# Fitting a nanobody to a charged helical surface

A protein surface that mixes charges with small greasy patches poses an awkward chemical problem. Charged side chains give up water reluctantly, and the hydrophobic groups between them can be hard to cover without burying a charge too. The site here was of that kind, with lysines and carboxylates scattered among valine, leucine and phenylalanine on helices and adjoining loops.

The target was a NOG1 N-terminal helical domain-containing protein from Thermoplasmata, possibly just one domain of it, and the binder was a nanobody. All structures and outcomes here were computed, and none was confirmed by experiment.

Target: MREGKRTAKNKNIIYGVDITKNFTPILVRDAMIQCFYEAHCNVLELARETFGRPPEKKFEKMKKSHVKELVQDIFVKIKADFNNPTKENLLLVLKNLQSFASIYRRPKIIKKHVSEIMILINKLN

Starting nanobody: QVQLVESGGGLVQAGGSLRLSCAASGFSIRNAYVAWYRQAPGKEREWVAAIGGILGTIKYADSVKGRFTISRDNAKNTVYLQMNSLKPEDTAVYYCYVSKEDEYWGQGTQVTVSA

The predicted pose of the binder on its target:
Amino acid sequence: MREGKRTAKNKNIIYGVDITKNFTPILVRDAMIQCFYEAHCNVLELARETFGRPPEKKFEKMKKSHVKELVQDIFVKIKADFNNPTKENLLLVLKNLQSFASIYRRPKIIKKHVSEIMILINKLN
Amino acid sequence: QVQLVESGGGLVQAGGSLRLSCAASGFSIRNAYVAWYRQAPGKEREWVAAIGGILGTIKYADSVKGRFTISRDNAKNTVYLQMNSLKPEDTAVYYCYVSKEDEYWGQGTQVTVSA
Repeated sequence: MREGKRTAKNKNIIYGVDITKNFTPILVRDAMIQCFYEAHCNVLELARETFGRPPEKKFEKMKKSHVKELVQDIFVKIKADFNNPTKENLLLVLKNLQSFASIYRRPKIIKKHVSEIMILINKLN
Repeated sequence: QVQLVESGGGLVQAGGSLRLSCAASGFSIRNAYVAWYRQAPGKEREWVAAIGGILGTIKYADSVKGRFTISRDNAKNTVYLQMNSLKPEDTAVYYCYVSKEDEYWGQGTQVTVSA
């Protein structure tokens, strides 16, 4: 009852993006950042260890900006413009973020989050 | 206050070199995403080069690869773009972009490459 009502509203809004309206690749990029922030706990730590971010830069509390920084680095890796993303860029970024899925404590939750971002990407022109 | 100030632009003959500087004040560029963009008259702004904040990966647009070098000097809190073998097609306003928690754009510096 209450779940059905809330589920119906959440169905039309994915990470702040209304799927019944026109939206831009920038909105999808930002939804992706929000998605991985909500699923986040191990992604930034693994990126730090794997890619050699200096330990003196501490994350006292993980922020959404840290996920943004990881996404920016992935855009650099794929030679794409963070400030003018394309559907193709966003697919590649999502693929890169998924490569860390095995380090999440709750991989079913990450798979669900990824499928919601794919809905947004697939609706882009 | 927080500012990015570009310098080093100017008029240069084809085949010449210029070094652009982007001095940051009010925050540290250490571990920040840093990038250069350019915009020629009548064209859309295009990404030229970037250094990732976490990974430190350096990448260039195909049009400048092998000719341009992005770097940063954390002690001087400055980002550089060394531009060699300049062509008339490189004529544009060049913008520094730095992102950490917030995003900052410089005011731009004109580069004009004459034949």

Residues are numbered sequentially along each chain, not by an antibody scheme. Each variant was made from the template, meaning the best design so far, and compared with it.

## N31V and G52Q

The first variant paired N31V in CDR1 with G52Q in CDR2, and it came out far behind in the prediction. In the template, the binder's Asn31 rested against target Lys57, while its Gly52 only grazed target Asp73 and Val76. The variant had no reliable bound pose. Glutamine may have needed room that glycine left free, but the loss cannot be assigned to either substitution alone.

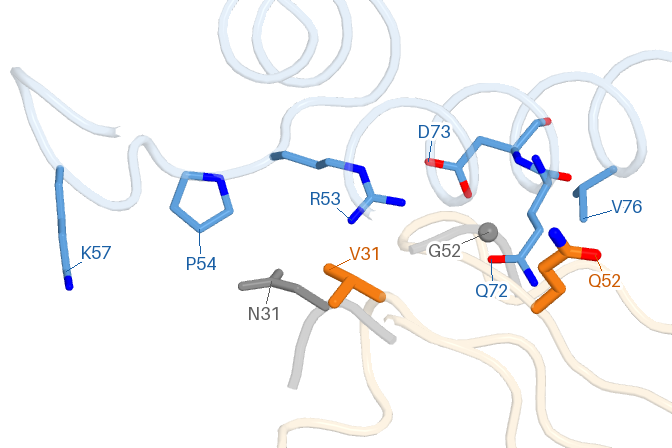
N31V and G52Q near target Lys57, Asp73 and Val76, with old side chains in gray, new ones in orange and target residues in blue. Each close-up shows one of several predicted models, with close polar atoms joined by dashes; a bond that most other predictions lack is treated as absent in the text.

## Y33I

Y33I, in CDR1, also fell far behind. The binder's Tyr33 had lain against target Gln72 and Val76, and with isoleucine the complex could not be modelled with confidence. A broad aromatic ring can cover polar and nonpolar neighbors together, which a shorter, branched side chain probably could not do.

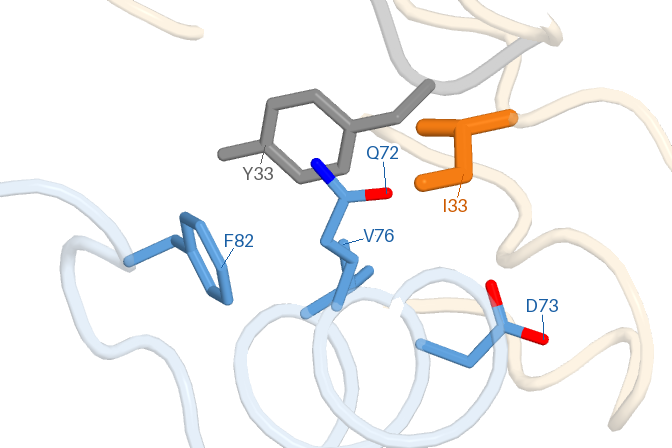
Y33I beside target Gln72 and Val76.

## N31Y and G52K

Combining N31Y with G52K put the design far behind the template. No trustworthy pose emerged to show what became of the binder's Asn31 contact with target Lys57. Lysine at 52 might seem a natural partner for target Asp73, but opposite charges help only if they fit, and both substitutions added considerable bulk.

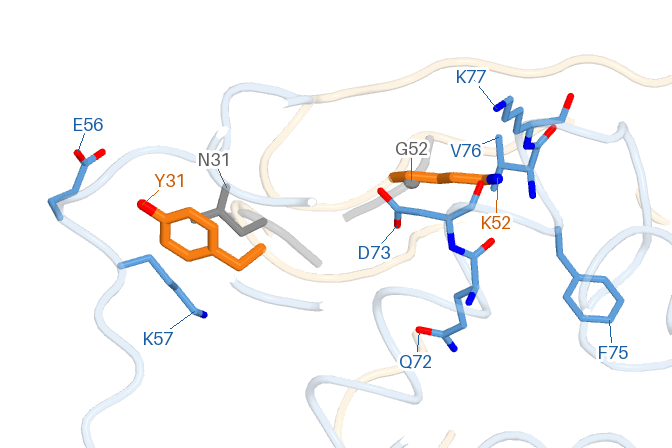
N31Y and G52K laid onto the template's pose, near target Lys57, Asp73 and Val76.

## E101R

The charge reversal E101R, in CDR3, came out behind in the prediction. The binder's Glu101 had formed a salt bridge with target Lys63, whereas arginine merely brushed target Lys68. The likely cost was trading a complementary charge for a positive one in a region already rich in lysine.

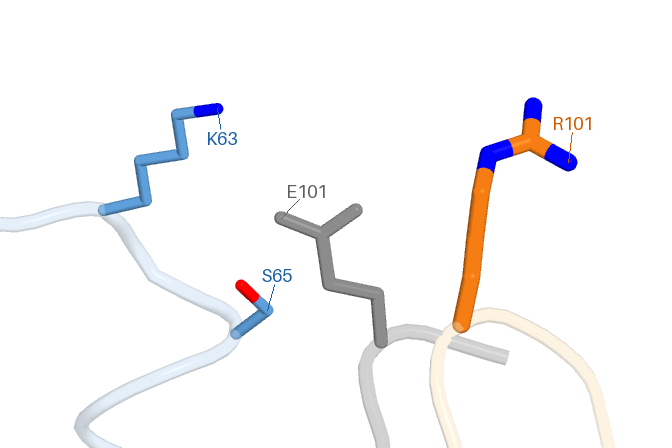
E101R with target Lys63 and Ser65.

## I54N

With I54N in CDR2, the prediction dropped far behind. The binder's Ile54 had nestled against target Glu69, Leu70 and Asp73, and its backbone hydrogen-bonded to Asp73. Asparagine is similar in size but polar, and it gave no dependable pose. Losing the hydrocarbon surface may have unsettled the loop.

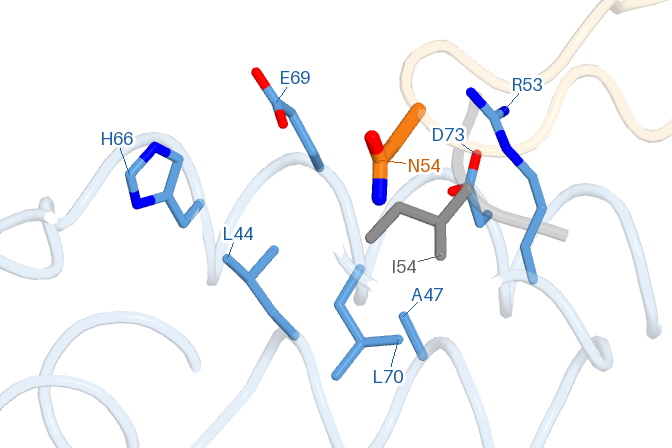
I54N among target Glu69, Leu70 and Asp73.

## G52R and K59H

G52R and K59H, both in CDR2, together landed far behind. The binder's Lys59 had stretched along target Val76 and Lys79, a reach that histidine lacks, while arginine put a long side chain where Gly52 had none. Either could have been responsible, and the modelled complex was too uncertain to tell.

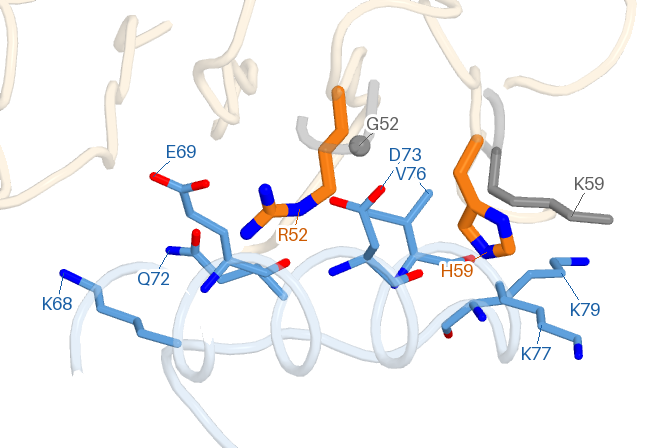
G52R and K59H laid onto the template's pose, near target Asp73, Val76 and Lys79.

## I54K

I54K finished far behind as well, with no convincing placement on the target. Lysine offered a positive charge where the binder's Ile54 had touched target Glu69 and Asp73. Its failure to help suggests that compact nonpolar shape mattered more here than the acidity of the neighbors.

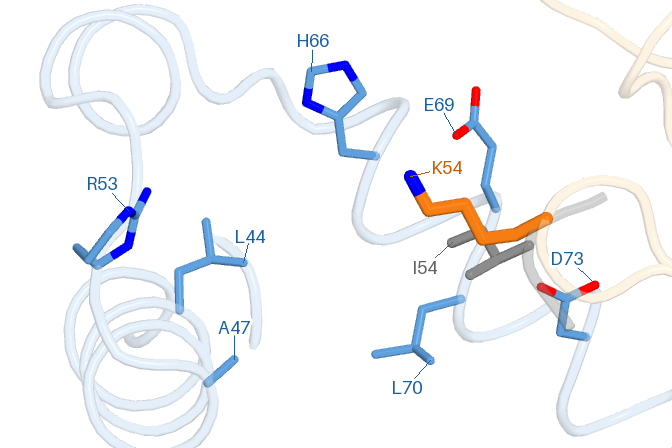
I54K among target Glu69, Leu70 and Asp73.

## G52V and I54S

The variant carrying G52V and I54S trailed the template by a wide margin and had no well-defined pose. Valine added branching near target Asp73 and Val76, while serine removed most of the side chain that had met target Glu69 and Leu70. Crowding and lost packing are both plausible explanations.

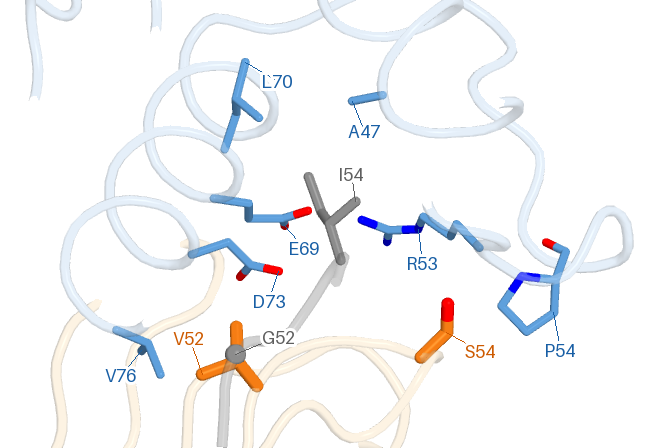
G52V and I54S laid onto the template's pose, near target Glu69, Leu70, Asp73 and Val76.

## I54Y

I54Y left the design far behind in the prediction. Tyrosine has plenty of nonpolar surface, yet no credible pose replaced the one in which isoleucine met target Glu69, Leu70 and Asp73. Taken with the asparagine and lysine variants, this suggests that the position was selective for shape as well as hydrophobicity.

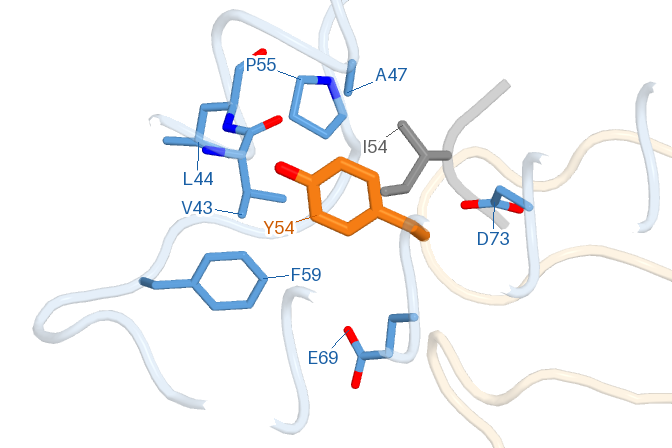
I54Y with target Leu44, Ala47, Glu69 and Asp73.

## G53A and E103D

G53A in CDR2, joined by E103D in CDR3, came out ahead in the prediction. The binder's Ala53 kept the backbone hydrogen bond that glycine had made to target Asp73 and added packing against target Glu69. Its Asp103 preserved the salt bridge to target Lys68 with a shorter side chain. Nearby, the backbone of binder Leu55 gained a hydrogen bond to target Arg53.

The new methyl group may have filled a small gap or steadied the loop, though neither substitution was tested alone. Both were carried into the new template.

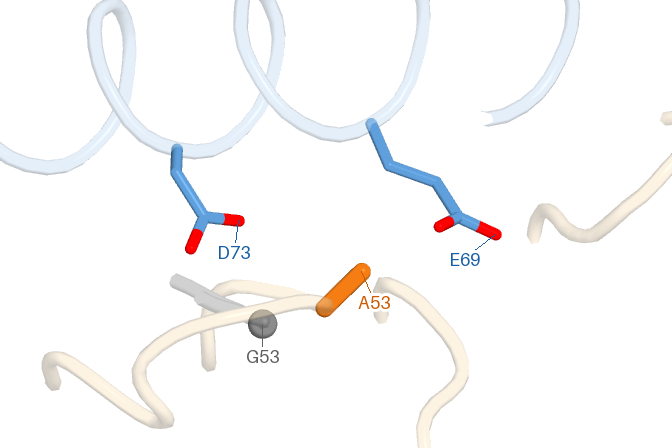
G53A beside target Glu69 and Asp73.

## T57I

T57I, in CDR2, moved the design ahead again and was kept. The binder's Thr57 had touched target Val76, and isoleucine held that contact while also reaching target Phe51. Both residues branch close to the backbone, but isoleucine is longer and has no hydroxyl, which probably suited these hydrophobic partners.

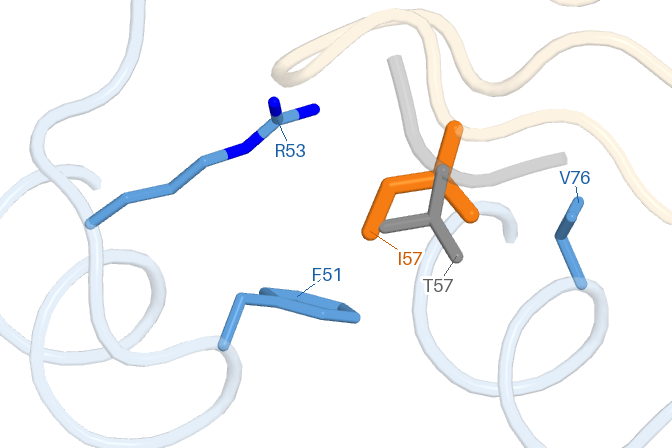
T57I with target Phe51, Arg53 and Val76.

## G52D and G56L

Making G52D and G56L together in CDR2 sent the prediction far behind, with no reliable pose. The binder's Gly52 had made glancing contact with target Asp73 and Val76, and its Gly56 with target Arg53 and Asp73. The new aspartate could have repelled Asp73, and either substitution could have restricted a turn that relied on glycine's flexibility.

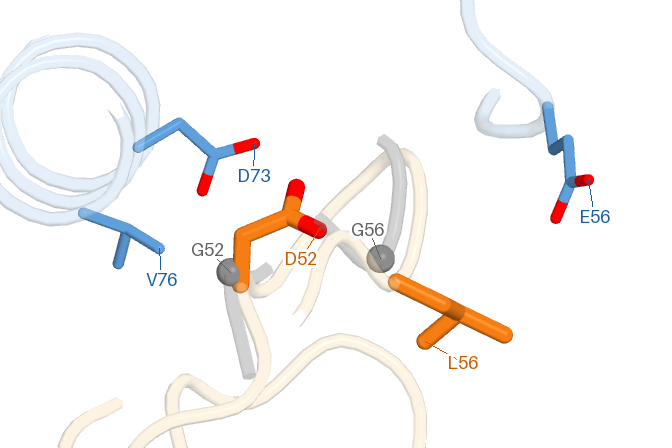
G52D and G56L laid onto the template's pose, near target Glu56, Asp73 and Val76.

## L55F and D103F

L55F in CDR2 with D103F in CDR3 came out far behind. The binder's Leu55 had leaned on target Phe51, Arg53 and Pro55, with backbone hydrogen bonds to Arg53 and Asp73, while its Asp103 paired with target Lys68. Phenylalanine enlarged the first side chain and removed the charge from the second. Without a trustworthy structure, the effects could not be separated.

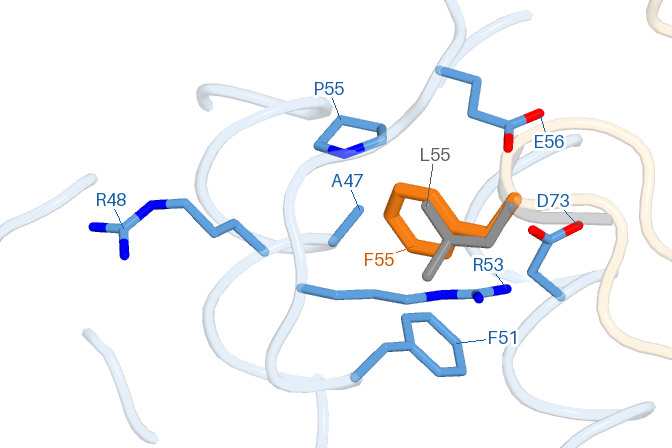
L55F laid onto the template's pose, near target Phe51, Arg53 and Pro55.

## S99N

Modest as it looks, S99N in CDR3 fell far behind the template. Asparagine still hydrogen-bonded to target Lys68 and Gln72, as serine had. The losses appeared elsewhere: binder Ile54 no longer packed against target Asp73, and binder Glu101 lost its salt bridge to target Lys63. The larger side chain may have shifted the nanobody, so that local bonds survived at the expense of others.

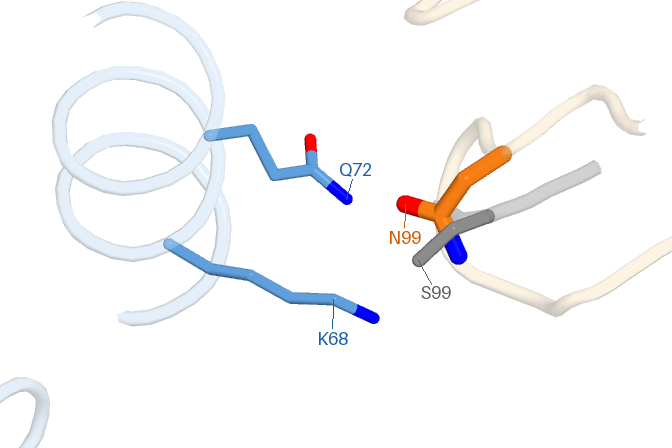
S99N with target Lys68 and Gln72.

## L55D

L55D came out ahead in the prediction and became the template. The binder's Asp55 retained leucine's contacts with target Phe51 and Arg53 and the backbone hydrogen bond to target Asp73. It gave up the contact with target Pro55 and the backbone bond to Arg53, but formed a salt bridge with that arginine.

Around it, binder Ala50 regained an earlier contact with target Val76 and binder Ile57 reached target Lys77, while binder Ile54 slipped off target Leu70. The charge pair and this resettling of the loop plausibly outweighed the lost hydrophobic contact.

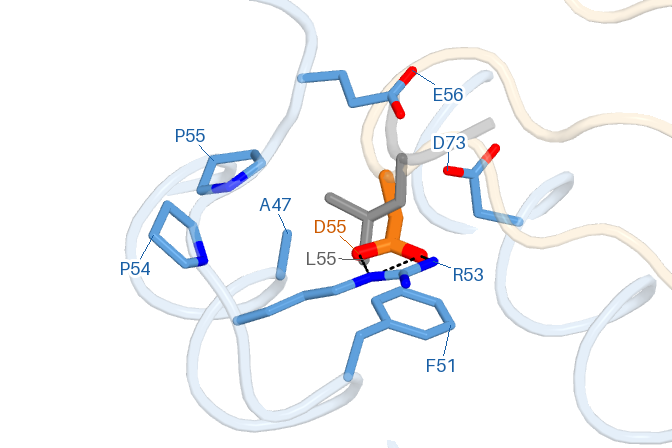
L55D with target Phe51, Arg53, Pro55 and Asp73.

## G56H and S99Q

G56H paired with S99Q ended up far behind, and its binding mode was unresolved. The binder's Gly56 had skimmed target Arg53, Glu56 and Asp73, and its Ser99 had hydrogen-bonded to target Lys68 and Gln72. Enlarging position 99 had already proved costly with asparagine, but histidine in the CDR2 turn may also have contributed.

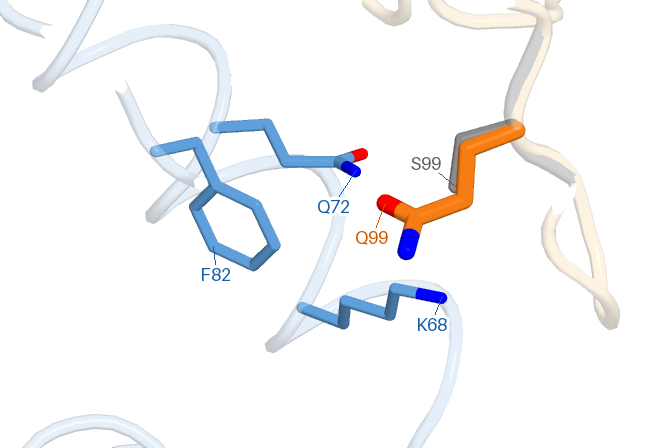
S99Q laid onto the template's pose, near target Lys68, Gln72 and Phe82.

## The resulting design

The best design carried G53A, L55D, T57I and E103D. It came out far ahead of the starting nanobody in the prediction, with a confidently modelled interface.

Final nanobody: QVQLVESGGGLVQAGGSLRLSCAASGFSIRNAYVAWYRQAPGKEREWVAAIGAIDGIIKYADSVKGRFTISRDNAKNTVYLQMNSLKPEDTAVYYCYVSKEDDYWGQGTQVTVSA

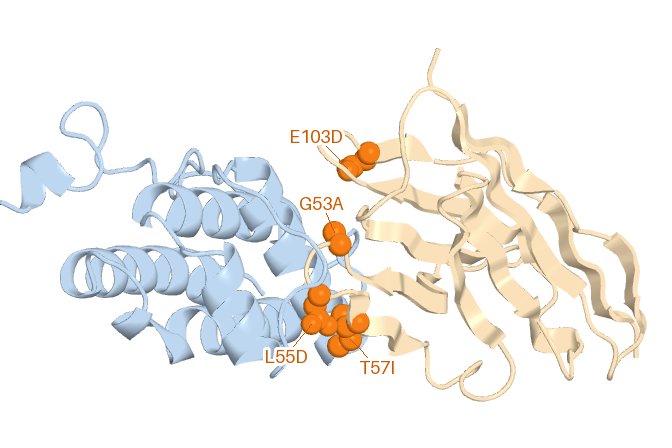
The whole final complex, with the target in pale blue, the binder in pale orange and the side chains that differ from the start as orange spheres.

## What this target wants

The predictions favor a CDR2 loop that presents its backbone to target Asp73 through binder positions 53 to 55. Alanine suited position 53, although it arrived together with E103D. Position 54 favored isoleucine, which in the final model packed against target Lys57 and Glu69 and made backbone hydrogen bonds with target Glu56 and Lys57. Position 55 favored aspartate facing target Arg53, and position 57 favored isoleucine across target Phe51 and Val76.

Outside CDR2, the models favor the binder's aromatic Tyr33 over target Gln72 and Val76, a small Ser99 beside target Lys68 and Gln72, and acids at 101 and 103 for target Lys63 and Lys68. The binder's Tyr37, Trp47, Asp62 and Tyr97 met the target loop from Lys79 to Asn83, but were never varied.

The predictions argue against polar or bulky replacements at binder position 54, losing the ring at 33, enlarging 99 and placing a positive charge at 101. They also favor leaving the binder's Gly52 and Gly56 alone, though those were only ever changed alongside another residue.